The target was tRNA (N6-threonylcarbamoyladenosine(37)-N6)-methyltransferase TrmO: MSISFKAIGTIHTPYFDLNTPHQPLPDAPGDFWIALNPDYASALETLQTFNYIYILYYLDQATPSTEMLTRTPWAPELEIGLFASRSPQRPNPIGLSIVKLKEIQGNELVISGIDAYNGTPLLDIKPYMYFLDSKEDANNGWFDTLPDKEHTMAHALGLSHDHNATQGHENVHKHQHDDHDHDHGHVHNHNHSNHSHEHND

The starting nanobody, numbered sequentially rather than by an antibody scheme, was: QVQLVESGGGLVQPRGSLRLSCAASGFNVKDYTTSWYRQAPGKEREMVSTISRRDGSTNYSDSVKGRFTISRDNAKNTVYLHMNSLKPEDTAVYYCNARNKNERPWGQGTQVTVSS

All structures and outcomes here were computed predictions, and binding was never measured.

The first mutant, T50N/N59W/N100Q, had weaker predicted binding than the starting design. In the binder's CDR2, Thr50 had rested against target Asn107 and Asn59 against target Pro38, both loop residues, while Asn100 in CDR3 had only grazed the target. The mutant could not be placed reliably, so its contacts were unknown. Tryptophan may have been too bulky beside Pro38, but no swap was tested alone.

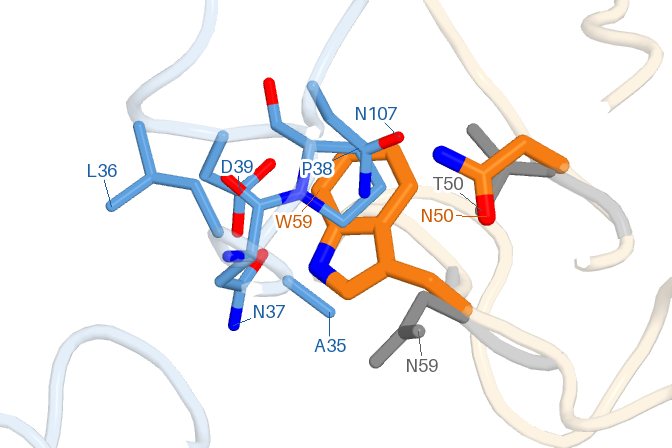
N59W and T50N overlaid on the earlier pose near target Pro38 and Asn107, with old side chains gray, new ones orange and target residues blue. Each close-up shows one of several predicted models, with close polar atoms joined by dashes; the discussion ignores those that don't recur across predictions.

With R53K/K101D, predicted affinity fell. Binder Arg53 in CDR2 and Lys101 in CDR3 had made only glancing contact with target Gln105 and Glu103, respectively, and the mutant had no dependable binding position. Putting a negative charge near Glu103 could have caused repulsion.

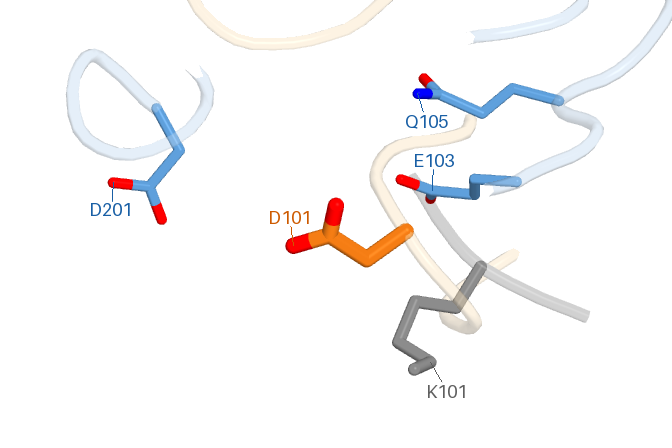
K101D superimposed on the earlier pose, with target Glu103 and Gln105.

T33P/D55H/N59I also weakened predicted binding. Binder Thr33 in CDR1 had hydrogen-bonded to target Glu108, while Asp55 and Asn59 in CDR2 had leaned on target Trp33 and Pro38. No trustworthy complex emerged. Proline has neither a hydroxyl nor a backbone NH to donate a hydrogen bond, although the other swaps may have mattered as much.

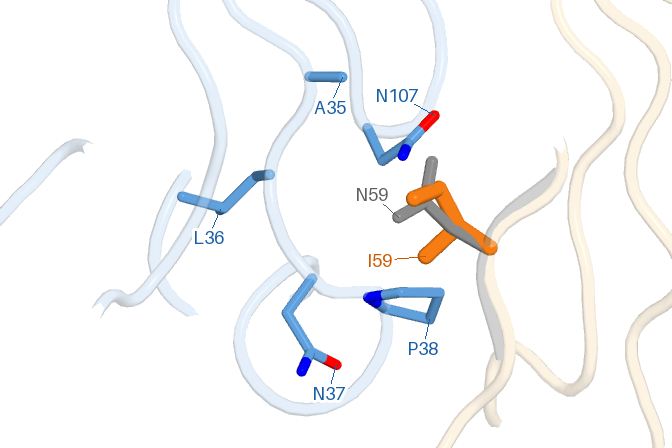
N59I laid onto the earlier pose beside target Ala35, Pro38 and Asn107.

Predicted affinity fell for T33H/R53H/N100L, leaving the starting design as the current lead. The binder gave up the threonine that bonded to target Glu108, along with two residues that brushed target Gln105. Histidine might have fitted poorly in the threonine's space, but the mutant's placement was too uncertain to tell.

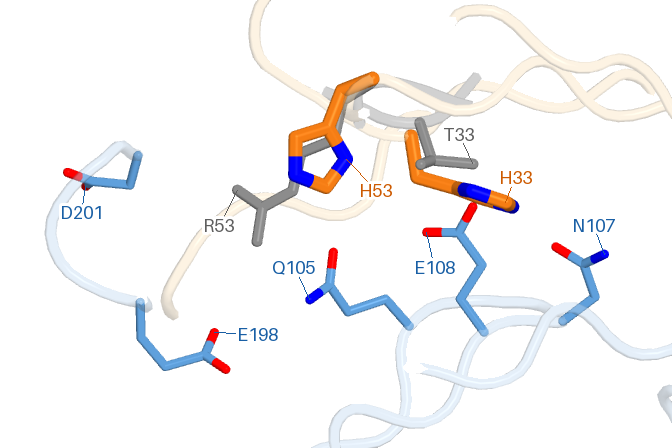
T33H and R53H overlaid on the earlier pose near target Gln105 and Glu108.

The single swap R54H raised predicted affinity, and this mutant became the current lead. Binder Arg54 in CDR2 had formed a salt bridge with target Asp31 and lain against target Trp33, both strand residues. His54 kept the tryptophan contact without the salt bridge, so that charge pair was dispensable. A compact, flat ring may have suited the tryptophan better than a long, flexible side chain, and exposed salt bridges often contribute little because water competes for both charges.

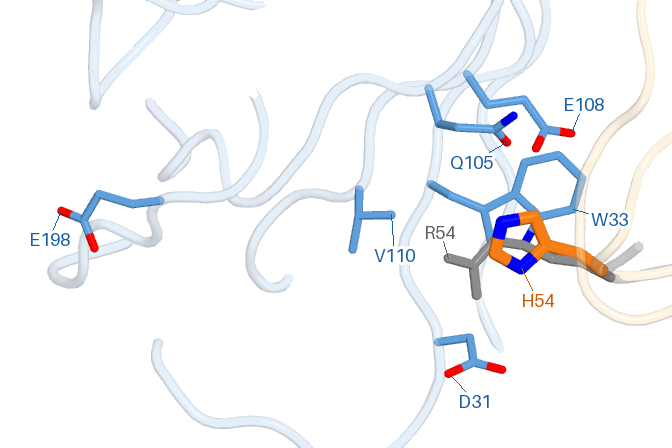
R54H with target Asp31, Trp33 and Glu108.

Against this new lead, S52L/R53K/N59E made predicted binding much weaker. In the lead's CDR2, Ser52 hydrogen-bonded to target Glu108, Arg53 now formed a salt bridge with target Glu103, and Asn59 met target Pro38. The mutant found no convincing pose. Leucine could not supply the serine's hydrogen bond, and glutamate added negative charge near an acidic surface, so either might have contributed.

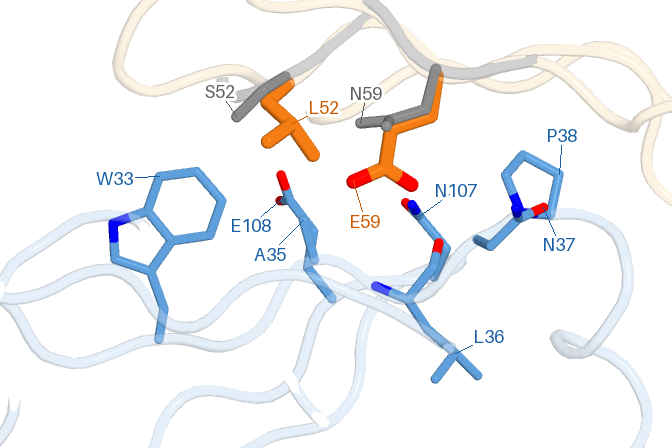
N59E and S52L set onto the earlier pose, with target Pro38, Asn107 and Glu108.

Predicted binding was stronger with N59S/R99N/R104K, and all three swaps joined R54H in the current lead. Binder Ser59 kept the contact with target Pro38. In CDR3, Asn99 settled against target Gln105, which Arg99 had only skimmed, and Lys104 just reached target Ile104.

Elsewhere, binder Thr50 gained a hydrogen bond to target Asn107, and binder Arg53 and Lys101 pressed against target Gln105 and Glu103, respectively. Binder Thr33 lost a backbone hydrogen bond to Gln105. The smaller side chains at 59 and 99 may have let their neighbours seat better, though the gain belonged to the swaps as a group.

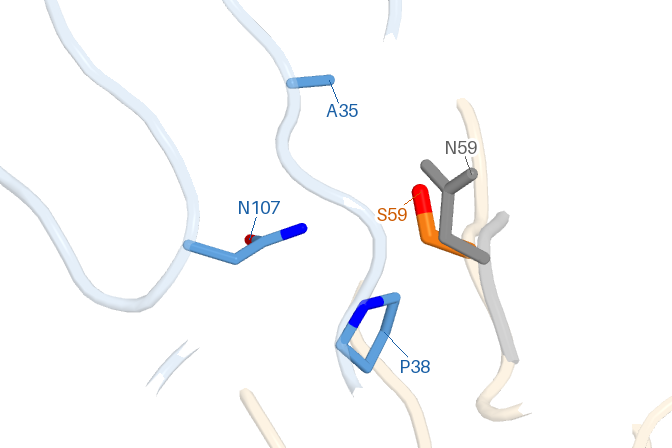
N59S beside target Ala35, Pro38 and Asn107.

T50L/H54M sent predicted affinity down sharply. Binder Thr50 had both touched and hydrogen-bonded to target Asn107, and binder His54 had rested on target Trp33. The swaps removed a hydroxyl from one site and a ring from the other. Either loss was a plausible cause, but there was no reliable pose to distinguish them.

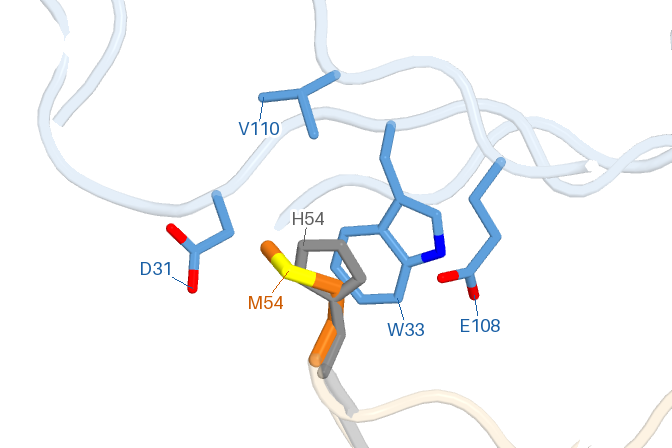
H54M with target Asp31, Trp33, Glu108 and Val110.

For T50Q/H54I/N99Q, predicted binding was likewise far weaker. The replaced residues had contacted target Asn107, Trp33 and Gln105, respectively, and the new arrangement could not be established. Glutamine is polar like threonine and asparagine, but its greater length may have carried its bonding groups past their partners. The ring at binder position 54 was also missing again.

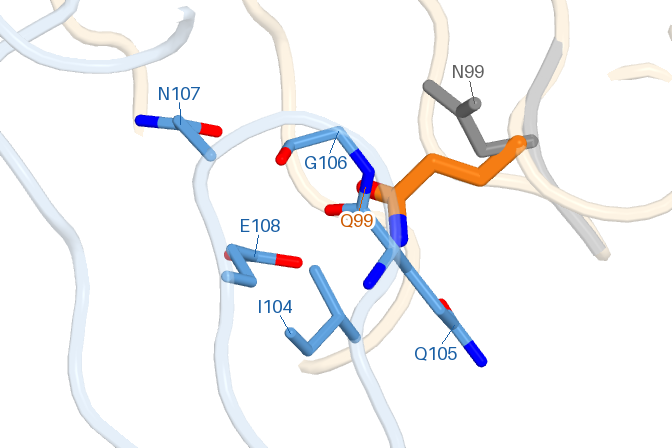
N99Q overlaid on the earlier pose near target Gln105, Gly106 and Asn107.

The mutant R53I/D55Y/N99R lowered predicted affinity. Binder Arg53 had provided a salt bridge to target Glu103 and a hydrogen bond to target Gln105, whereas Ile53 merely brushed target Glu108. Binder Arg99 made no lasting contact, and binder Lys101 came away from Glu103.

There were gains too: binder Tyr55 stayed on target Trp33 and hydrogen-bonded to target Asp31, while binder Ser59 and Asp62 bonded to target Asn107 and Asn37. These apparently did not offset the losses around Glu103 and Gln105.

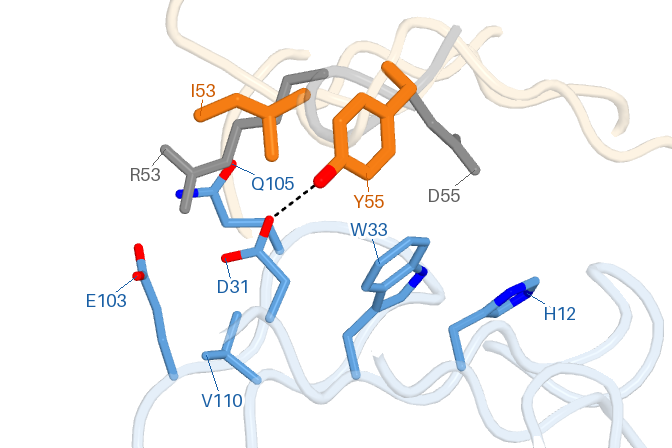
R53I and D55Y with target Asp31, Trp33, Glu103 and Gln105.

D55N left predicted affinity essentially unchanged and was not kept. Binder Asn55 lay against target Trp33 as the similarly shaped aspartate had, and binder Ser59 picked up a hydrogen bond to target Asn107. Because this swap stood alone, it suggested that the negative charge at position 55 mattered little.

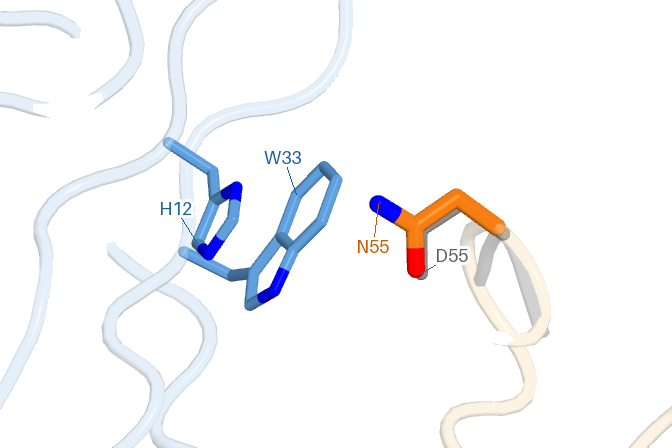
D55N next to target His12 and Trp33.

Predicted affinity fell steeply with S52T/K101D. Binder Ser52 had bonded to target Glu108 and binder Lys101 had sat against target Glu103, but the mutant could not be positioned with confidence. Threonine retained a hydroxyl, though its branch near the backbone could have changed the fit. K101D had now appeared in two weaker mutants, consistent with repulsion from Glu103 without proving it.

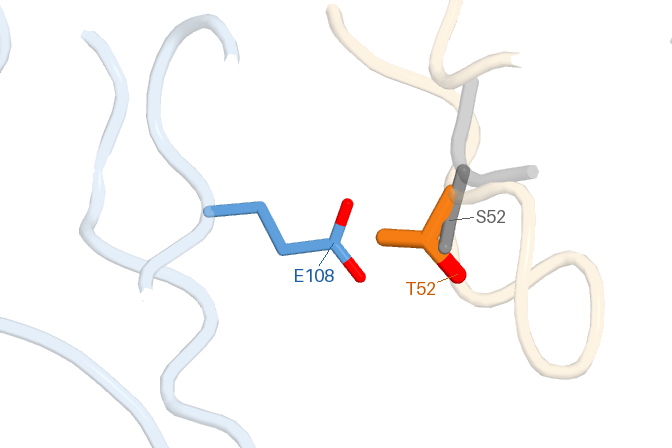
S52T beside target Glu108.

R53G/S59D/N99S gave much weaker predicted binding. Glycine removed the binder side chain that had engaged both Glu103 and Gln105 on the target, and the other swaps altered the residues facing target Pro38 and Gln105. With no credible pose to inspect, the lost salt bridge, a looser loop and the added negative charge all remained possible causes.

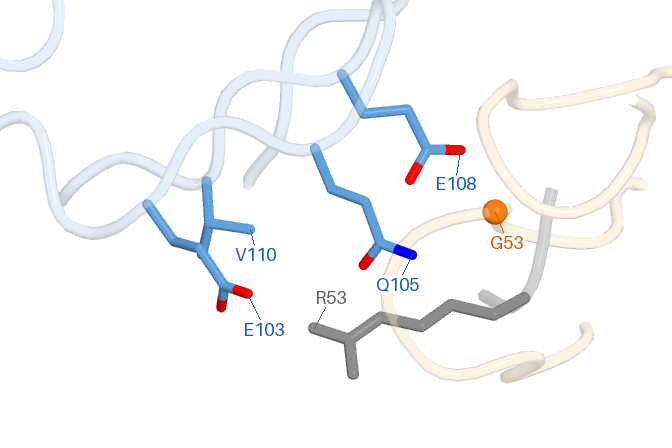
R53G with target Glu103, Gln105 and Glu108.

With T33A/R53F/S59F, predicted binding was weaker. Binder Ala33 exchanged the threonine's hydrogen bond to target Glu108 for a backbone bond to target Gln105. Binder Phe53 touched both of those residues but lacked the arginine's salt bridge and hydrogen bond, while binder Phe59 spread across target Trp33, Ala35 and Pro38. Binder His54 gained a bond to Glu108, and binder Thr50 lost its bond to target Asn107. Broader nonpolar contact seemed a poor trade for the polar interactions given up.

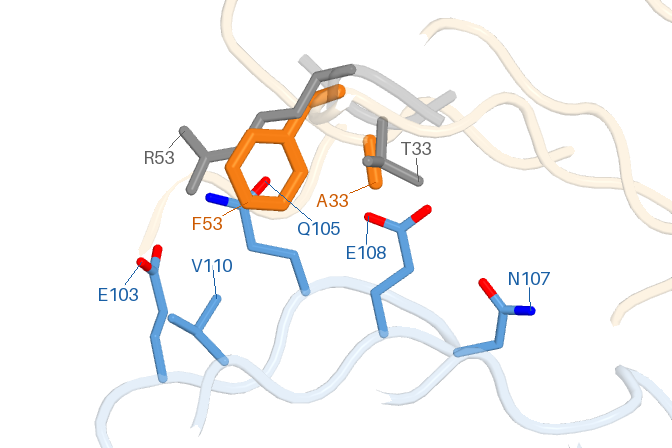
R53F and T33A near target Glu103, Gln105 and Glu108.

A large fall in predicted affinity followed R53N/H54W/N99S. The lead had used these positions to contact target Glu103, Gln105 and Trp33, and the mutant's contacts could not be assigned. Short, neutral asparagine could not reproduce the salt bridge of binder Arg53, which may explain part of the fall.

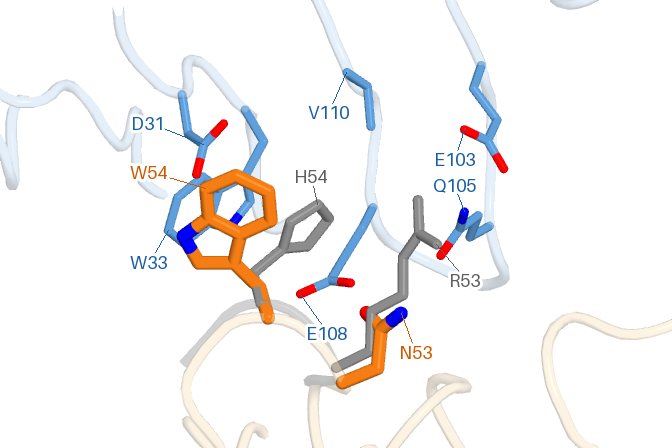
H54W and R53N superimposed on the earlier pose, with target Trp33, Glu103 and Gln105.

H54W/D55T/N100H weakened predicted binding. The nanobody shifted, with its Trp54 lying against target Asp31 and Trp33 and hydrogen-bonding to target Glu108, while its Thr55 scarcely reached Trp33. Binder His100 met target Ile104 and Gln105. Binder Tyr32 and Thr33 also gained contact with Gln105, as binder Arg53 and Asn99 stopped packing against it. The larger rings may have won their new contacts at the expense of the overall fit.

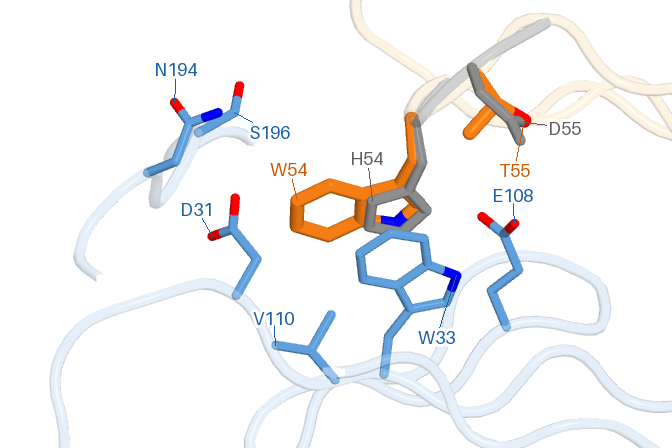
H54W and D55T near target Asp31, Trp33 and Glu108, with the old binder laid onto the new pose.

Predicted binding became far weaker with D55G/S59N. Binder Gly55 lost the contact with target Trp33, whereas Asn59, the starting residue, still touched target Pro38. Together with the neutral D55N result, this hinted that position 55 needed a side chain more than a charge, although undoing N59S could also have contributed.

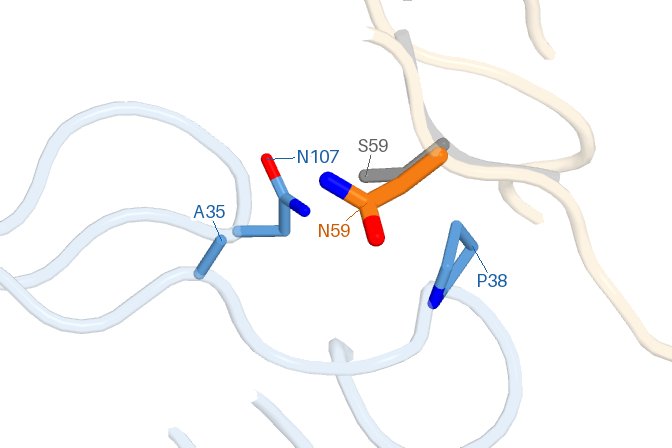
S59N with target Ala35, Pro38 and Asn107.

N28T/S52Y raised predicted affinity greatly, and both swaps were carried forward. Binder position 28 in CDR1 had no consistent target contact before or after. Where binder Ser52 had hydrogen-bonded to target Glu108, Tyr52 lay across target Trp33, Ala35, Asn107 and Glu108 and hydrogen-bonded to Asn107.

Glu108 found new partners in a salt bridge with binder Arg53 and a hydrogen bond with binder His54. Binder Thr33 regained its backbone bond to target Gln105, while Arg53 lost its hydrogen bond there and binder Lys101 stopped packing against target Glu103. Tyrosine offered a broad ring together with a hydroxyl, which neither leucine nor threonine could. That made it the likelier source of the gain, though it was never separated from N28T.

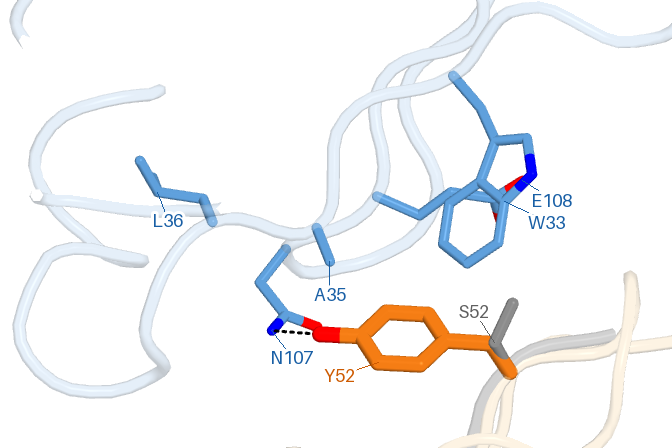
S52Y among target Trp33, Ala35, Asn107 and Glu108, with the old binder laid onto the new pose.

This mutant was the best design overall, carrying N28T/S52Y/R54H/N59S/R99N/R104K, with a confidently modelled interface and far stronger predicted binding than the start: QVQLVESGGGLVQPRGSLRLSCAASGFTVKDYTTSWYRQAPGKEREMVSTIYRHDGSTSYSDSVKGRFTISRDNAKNTVYLHMNSLKPEDTAVYYCNANNKNEKPWGQGTQVTVSS

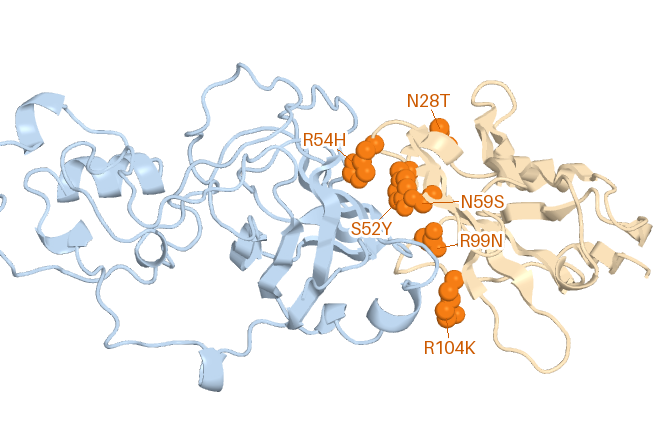
The whole final complex, with the target pale blue, the binder pale orange and side chains that differ from the start as orange spheres.

Taken together, the predictions favored an interface carried mainly by the binder's CDR2. They favored tyrosine at 52 to span target Trp33, Ala35, Asn107 and Glu108, arginine at 53 to pair with target Glu103 and Glu108, and histidine at 54 against Trp33, the only improvement isolated by a single swap. Around this core they preferred small polar binder residues: Thr33 at target Glu108, Thr50 at Asn107, aspartate or asparagine at 55 beside Trp33, Ser59 at Pro38 and Asn99 at Gln105. Framework Met47 and Asp62 of the binder also contacted target loops, but were never varied.

The predictions disfavored mutants that replaced binder Arg53, Thr33 or Thr50, removed the side chain at 55, or put an acid at 59 or 101. Those warnings all came from combined swaps, so each remained tentative. Added bulk alone was not enough, and it was favored in the design that also kept polar partners for target Glu103, Asn107 and Glu108.